# Swapping side chains in a nanobody against ribosomal protein uL23

The target was the bacterial large ribosomal subunit protein uL23.

Target sequence: MDLDQVIIKPVITEKSTLIRDKQNKYVFIVDKKADKISIYKAIKNMFNVSPLKINVINVGGKLKRVRYKYGFTSSFKKAVITLKKGDKIAIFEGV

Starting nanobody, numbered sequentially along the chain: QVQLQESGGGLVQAGGSLRLSCAASGRTSSILAMAWFRQTPGKEREFVAAILWKINYALYADSVKGRLTISRGNAKNTVSLQMNVLKPDDTAVYYCAAQSAEKRGDELYWGQGTQVTVSS

Predicted structure:
Amino acid sequence: MDLDQVIIKPVITEKSTLIRDKQNKYVFIVDKKADKISIYKAIKNMFNVSPLKINVINVGGKLKRVRYKYGFTSSFKKAVITLKKGDKIAIFEGV
Amino acid sequence: QVQLQESGGGLVQAGGSLRLSCAASGRTSSILAMAWFRQTPGKEREFVAAILWKINYALYADSVKGRLTISRGNAKNTVSLQMNVLKPDDTAVYYCAAQSAEKRGDELYWGQGTQVTVSS
């Protein structure tokens, strides 16, 4: 998998901002096929930091019914990246 | 090394628009993200907007959402900040910043700044 395709977007919420400030953790939406090794490499490539820990959360799609038709909502994968004390991603410190 | 040059500042009446531009030169292949910050005298620099280079994803401060838009410019290694419905509170020096693979993740390159003045 191309490293440029692993990270989809950052998660910027009140909750994610709190864990960034308190625990030096950063949350991203990543490609559903990404594993921890590829996420590690993508974070290092994108931000020039080396994660201490990567937690992966799979969020499944939901079945929806709309006007006699069925479809699934999108499923996605979250990555929670923990950085070493002293490491930060400067671009996010003002968000 | 990355060098950043801002342009497009000036004087504008409230409700008006400006478009700022920032051009990067030097080792531009190492750019990971570009951003705009602003500063008024006596206050610390305030984040305005950033764009993550490889995924073309924009982030905004809450105070500017819906009015300011960051995008990659037409020229290579350029970002712009479209500023609409400007308010006197938007008066500041606007600085371009870049996160580069040449620096640690906690460090940024900075431009010299461009003044934006919004009159009532």
């Amino acid at each position: 998998m191309d490293l440029d395709q692993v990270i989809i977007k950052p998660v910027i919420t009140e909750k994610s901002t709190l864990i960034r400030d308190k625990q030096n953790k950063y949350v991203f939406i990543v490609d559903k096929k990404a594993d921890k090794i590829s996420i590690y490499k993508a974070i290092k490539n994108m931000f020039n930091v080396s994660p201490l820990k990567i937690n992966v959360i799979n969020v499944g799609g939901k079945l929806k019914r709309v006007r006699y038709k069925y479809g699934f909502t999108s499923s996605f994968k979250k990555a929670v990246i923990t950085l070493k004390k002293g490491d930060k991603i400067a671009i996010f410190e003002g968000v | 090394q990355v060098q950043l040059q801002e342009s497009g500042g000036g004087l504008v009446q409230a409700g008006g628009s400006l478009r700022l531009s920032c051009a990067a030169s030097g080792r531009t292949s190492s750019i990971l993200a570009m951003a705009w910050f602003r500063q008024t005298p006596g206050k610390e620099r305030e984040f305005v907007a950033a764009i993550l280079w490889k995924i073309n994803y924009a982030l905004y401060a809450d105070s500017v959402k819906g009015r300011l838009t960051i995008s990659r410019g037409n020229a290579k290694n350029t970002v712009s900040l479209q500023m609409n419905v400007l308010k006197p509170d938007d008066t500041a020096v606007y600085y371009c910043a870049a996160q580069s693979a040449e620096k640690r993740g906690d460090e940024l390159y900075w431009g010299q700044g461009t003044q934006v003045t919004v009159s009532s």

Every verdict on binding is a prediction from a modelled interface, with structures and outcomes alike computed rather than measured.

## G105P

In the model, G105P seemed to enhance affinity over the starting nanobody. Gly105, in CDR3, had offered only a backbone hydrogen bond to target Ala90. Proline kept that bond and added packing against target Val49, while binder Lys54 picked up contact with target Met46. Giving the hydrophobic valine some carbon to rest against probably helped. This design became the reference, the best so far and the base for further swaps.

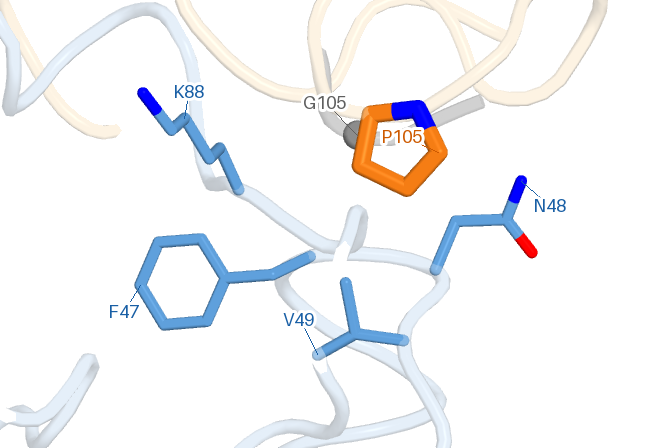
G105P beside target Phe47, Asn48, Val49 and Lys88, with the old side chain gray, the new one orange and target residues blue. These views use one predicted model apiece and draw its polar contacts as dashes; the text counts only contacts that most of the models share.

## Y57I and P105G

The variant carrying Y57I and P105G had far lower predicted affinity than the reference. In CDR2, Tyr57 had lain against target Lys9 and Pro10, whereas isoleucine only grazed Ile8 and Pro10. Glycine at 105 gave up target Val49, and binder Lys54 lost its packing on target Asn45 and Met46. A flat aromatic ring suits proline and the carbon stretch of lysine, so its removal probably added to the cost of undoing G105P. Neither swap was kept.

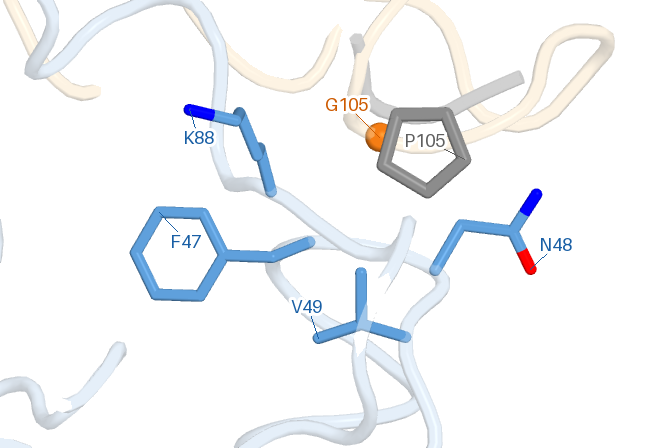
P105G near target Phe47, Asn48, Val49 and Lys88.

## L59F

L59F probably made a better binder, according to the prediction. Leu59, in CDR2, had touched only target Phe92, but phenylalanine reached Ile12 and Val95 as well. The larger ring likely covered this hydrophobic patch more fully. Elsewhere, binder Asp106 gained packing on target Lys88, and binder Lys54 lost its packing on target Asn45 and Met46. The new reference carried Phe59 and Pro105.

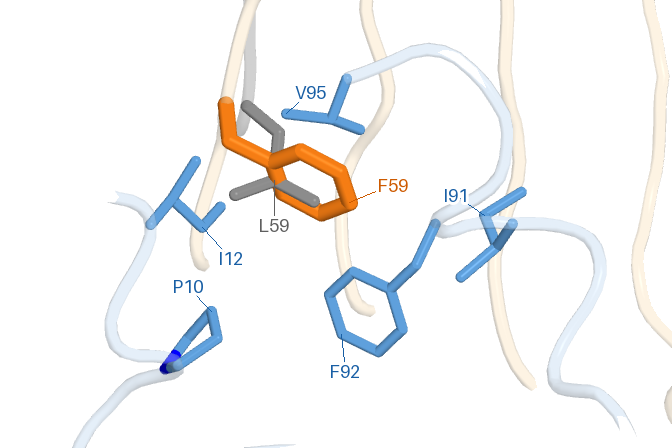
L59F among target Pro10, Ile12, Ile91, Phe92 and Val95.

## L32I

Following L32I, the target was expected to be bound less well than by the reference. Both side chains at this CDR1 position packed against target Met46 and Phe47, but their neighbours changed partners. Binder Ile55 left target Met46, and binder Lys54 traded a hydrogen bond to target Asn45 for a salt bridge with Asp4. Binder Gln99 moved its hydrogen bond from the backbone of target Phe47 to that of Ile91. Isoleucine branches closer to the backbone than leucine, and that shape may have unsettled the surrounding loops. Leu32 stayed.

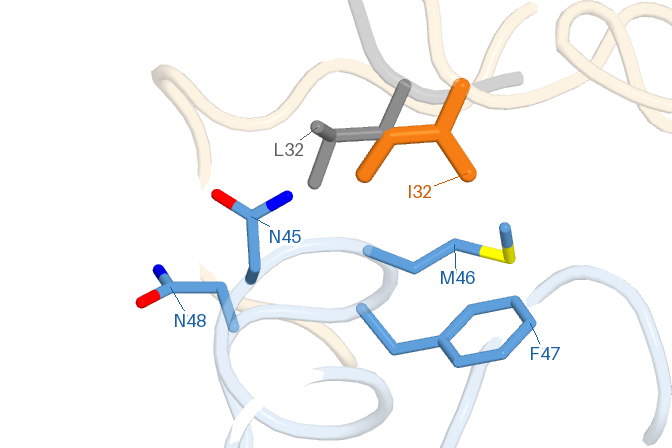
L32I beside target Asn45, Met46, Phe47 and Asn48.

## E107S

As I read the prediction, E107S was a non-event for binding. Glutamate and serine at this CDR3 position each just brushed target Ala90. With so little contact, neither length nor charge appeared to matter much, and the reference was unchanged.

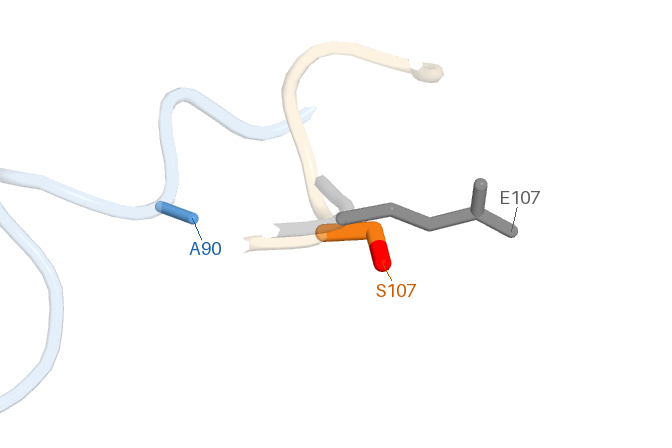
E107S near target Ala90.

## P105G

P105G, this time alone and with Phe59 present, seemed to diminish the modelled affinity. The backbone hydrogen bond to target Ala90 survived, but proline's packing against target Asn48 and Val49 disappeared. This supported the idea that a side chain here contributed something beyond the backbone bond. Pro105 stayed.

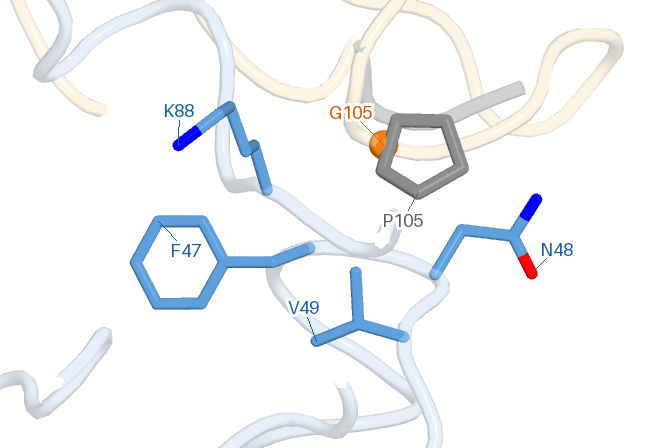
P105G beside target Phe47, Asn48, Val49 and Lys88.

## L32F and D106E

Predicted affinity for the L32F and D106E variant fell far below that of the reference. Phe32 still touched target Met46 and Phe47, but binder Leu52 lost target Phe47 and binder Ile55 lost target Met46. Binder Lys54 again switched from target Asn45 to Asp4. In CDR3, Glu106 kept the backbone hydrogen bond to target Lys88 without the packing that aspartate had made there. This design alone could not divide the blame between the swaps, and both were dropped.

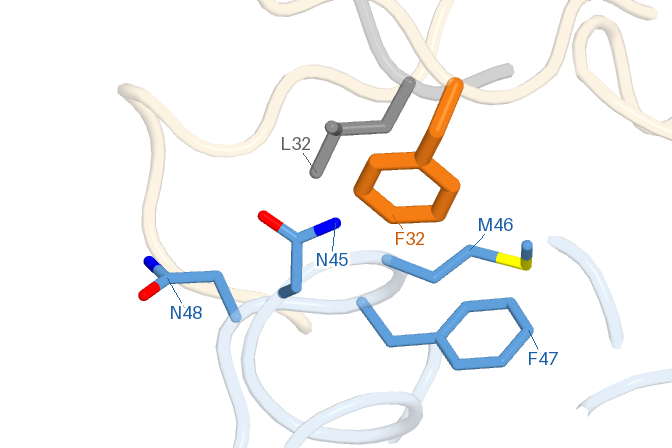
L32F beside target Asn45, Met46, Phe47 and Asn48.

## L52P

The prediction marked L52P as probably a much worse binder. Leu52, in CDR2, had bridged target Pro10 and Phe47. With proline, the complex could not be modelled confidently, so there were no new contacts to interpret. Proline has a shorter reach and restricts the backbone, either of which might have spoiled a close fit. Leu52 was retained.

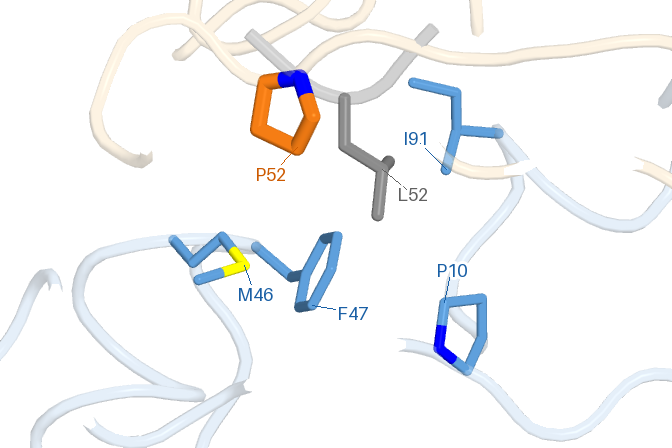
L52P with target Pro10, Met46, Phe47 and Ile91.

## Q99I

After Q99I, the model expected weaker binding than with the reference. Gln99, in CDR3, had hydrogen-bonded to the backbone of target Phe47. Isoleucine cannot make that side-chain bond and packed against target Ile91 instead. Even in hydrophobic surroundings, a backbone group benefits from a polar partner, and the new packing apparently did not repay its loss. The swap was discarded.

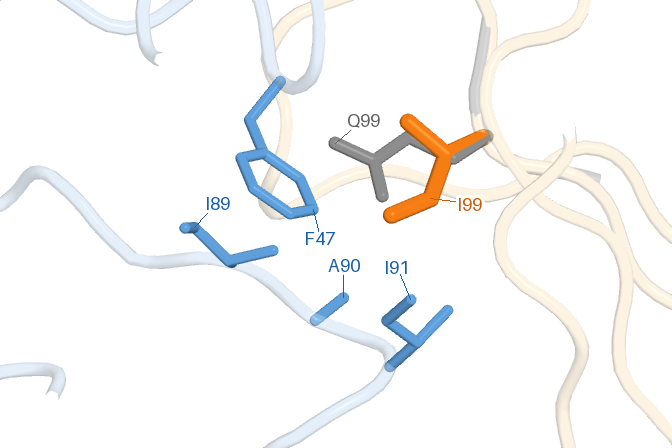
Q99I among target Phe47, Ile89, Ala90 and Ile91.

## A33M

To my eye, A33M was a large predicted loss for binding. Ala33, in CDR1, had rested on target Ile91, and methionine touched both Ile91 and target Phe47. Meanwhile, binder Ala50 lost its contact with target Ile91 and binder Leu108 gained one. The long side chain probably crowded a space that suited a methyl group, a reminder that extra contacts need not mean a better fit. Ala33 stayed.

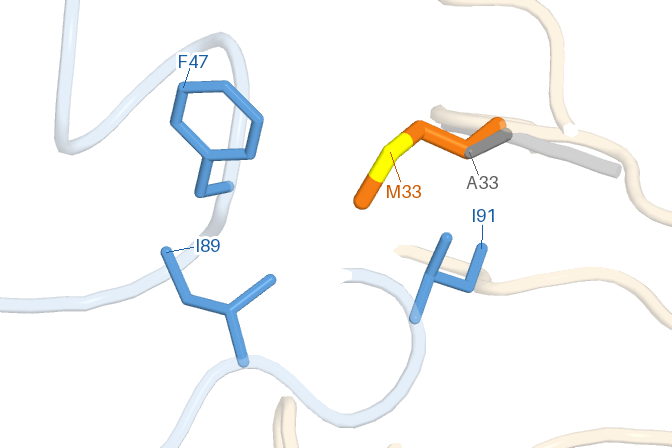
A33M beside target Phe47, Ile89 and Ile91.

## I55L and Y57W

Together, I55L and Y57W seemed to cut the computed affinity sharply. In the reference CDR2, Ile55 packed against target Met46, and Tyr57 against target Lys9 and Pro10. The double swap gave no reliable binding arrangement, leaving the cause unclear and neither change individually at fault. Preserving hydrophobic and aromatic character was evidently not enough, and the reference stood.

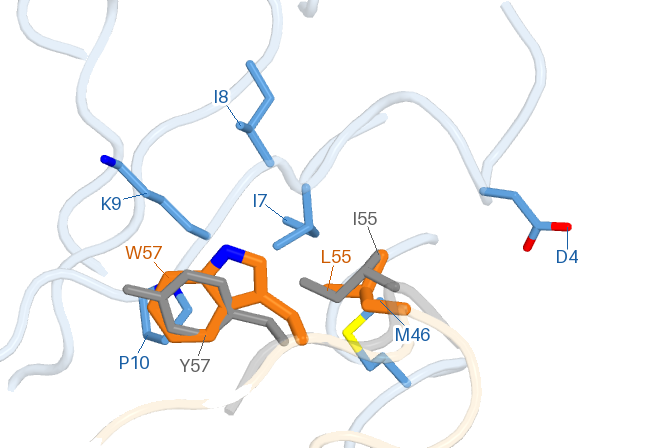
I55L and Y57W with target Asp4, Ile7, Ile8, Lys9, Pro10 and Met46.

## L32F

The variant with L32F alone had lower predicted affinity than the reference. Phenylalanine kept leucine's contacts with target Met46 and Phe47, but binder Leu52 and Ile55 again lost target Phe47 and Met46, respectively. Binder Lys54 once more left target Asn45 for Asp4. Like isoleucine, the ring seemed to fit at its neighbours' expense, and it was not kept. The loss was smaller than with D106E included, suggesting that glutamate had added a cost in that pairing.

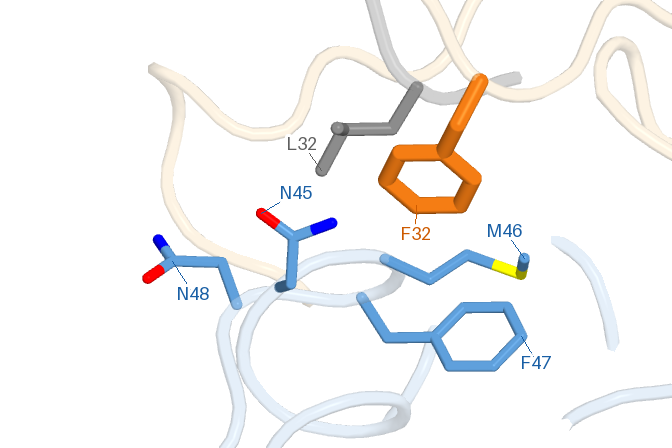
L32F with target Asn45, Met46, Phe47 and Asn48.

## I55P

I55P came out of the model as probably a far poorer binder. Proline kept isoleucine's contact with target Met46 and added Ile7 and Ile8, while binder Lys54 formed the salt bridge with target Asp4. However, two hydrogen bonds vanished, from binder Lys54 to target Asn45 and from binder Gln99 to the backbone of target Phe47. Proline may have reshaped CDR2 enough to shift how the nanobody sat. Ile55 remained.

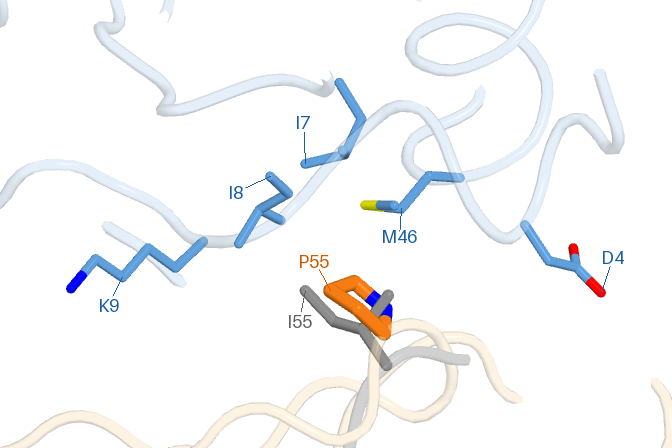
I55P near target Asp4, Ile7, Ile8, Lys9 and Met46.

## L52F and Y57F

With L52F and Y57F in place, the target was predicted to be bound far less well than by the reference. Leu52 and Tyr57 had shared target Pro10, with the leucine also touching target Phe47 and the tyrosine target Lys9. No trustworthy structure emerged for the new complex. Added bulk at 52 or the missing hydroxyl at 57 could have mattered, but the design did not separate them. Both swaps were set aside.

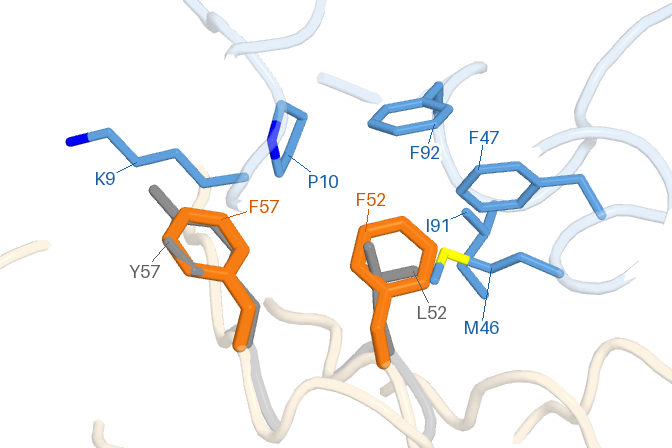
L52F and Y57F with target Lys9, Pro10, Met46, Phe47, Ile91 and Phe92.

## D106P

The way I saw it, D106P made no real difference to predicted binding. Proline, which has no backbone amide hydrogen, lost aspartate's hydrogen bond and packing with target Lys88 and only skimmed Asp87, Lys88 and Ala90. Binder Lys103 and Pro105 also lost contacts with target Asn48 and Val49, respectively. Gains by binder Gln99 at target Ala90 and Ile91, and by binder Lys54 at target Met46, may have compensated. The acidic side chain looked dispensable, but the reference was unchanged.

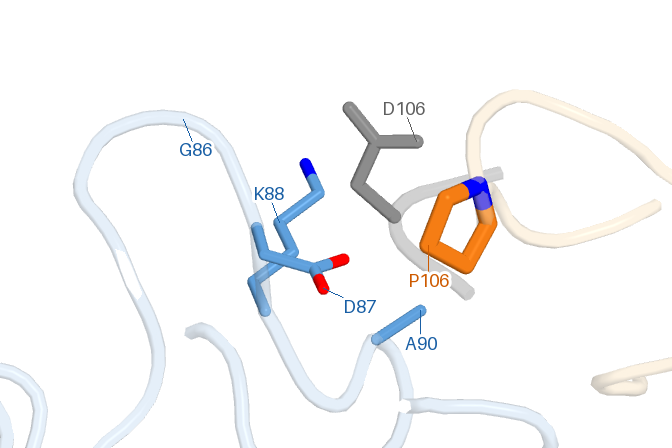
D106P beside target Gly86, Asp87, Lys88 and Ala90.

## I55W

I55W seemed to weaken the modelled binding greatly. Isoleucine had packed against target Met46, whereas the tryptophan design could not be placed on the target with confidence. The indole may have been too large, although no dependable contacts were available to confirm that. As with proline, a marked departure from isoleucine's shape fared badly, and the swap was dropped.

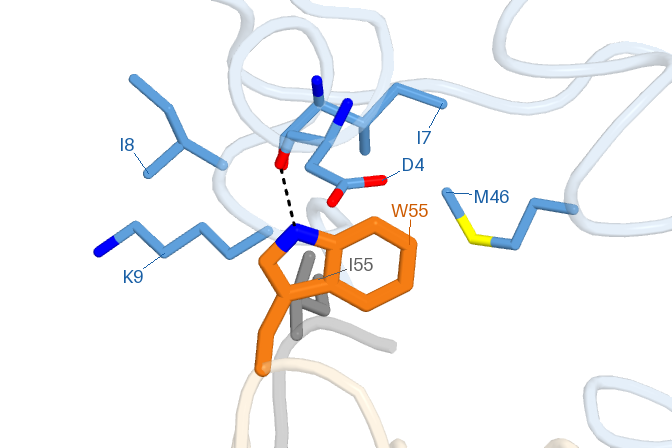
I55W with target Asp4, Ile7, Ile8, Lys9 and Met46.

## P105S and D106S

The variant combining P105S and D106S had higher predicted affinity than the reference. Ser105 lost proline's packing on target Asn48, but kept the Val49 contact and the backbone bond to Ala90. It also added a hydrogen bond to the backbone of target Lys88. Ser106 preserved its own backbone bond to that lysine while giving up aspartate's packing, and binder Lys54 regained packing on target Asn45. The extra hydrogen bond was a plausible source of the gain, although neither serine was tested alone. Both were carried forward.

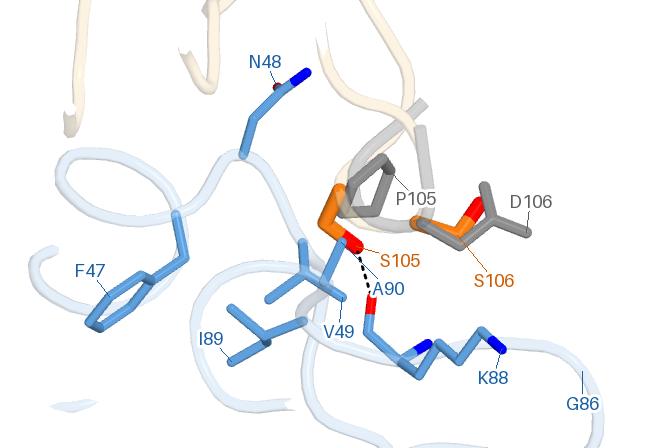
P105S and D106S among target Phe47, Asn48, Val49, Gly86, Lys88, Ile89 and Ala90.

## The final design

The double-serine design was the best overall. It differed from the starting nanobody by L59F, G105S and D106S, had a confidently modelled interface, and was predicted to bind far better.

Final sequence: QVQLQESGGGLVQAGGSLRLSCAASGRTSSILAMAWFRQTPGKEREFVAAILWKINYAFYADSVKGRLTISRGNAKNTVSLQMNVLKPDDTAVYYCAAQSAEKRSSELYWGQGTQVTVSS

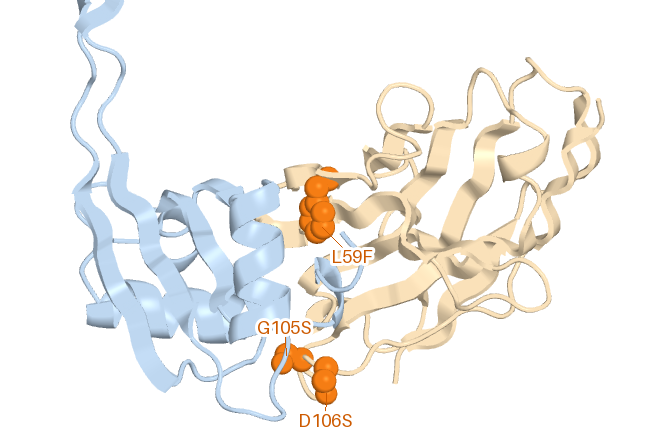
The whole final complex, with the target pale blue, the binder pale orange and the side chains that differ from the start as orange spheres.

## What uL23 wanted from a binder

The predictions favored closely fitted hydrophobic side chains around target Pro10, Met46, Phe47 and Ile91. On the binder, that meant leucine at 32 and 52, isoleucine at 55 and a small alanine at 33. Tyrosine at 57 covered target Lys9 and Pro10, although it was only ever changed alongside another residue. Extra bulk paid off at 59, where phenylalanine spanned target Ile12, Phe92 and Val95. Binder Ala35 and Ala50 on target Ile91, and the binder's framework Phe47 on target Gly94 and Val95, also contributed contacts but went untested.

In CDR3, the predictions favored hydrogen bonds to the target's backbone, with glutamine at 99 reaching Phe47 and serines at 105 and 106 meeting Lys88 and Ala90. Position 105 did better with a compact side chain against target Val49 than with glycine, while the negative charges at 106 and 107 were each dispensable.

The predictions argued against enlarging 33 or 55, reshaping 32, placing proline at 52 or 55, and trading the polar group at 99 for hydrophobic packing. A salt bridge from binder Lys54 to target Asp4 appeared only in designs that lost ground, so a new contact was best judged together with whatever it displaced.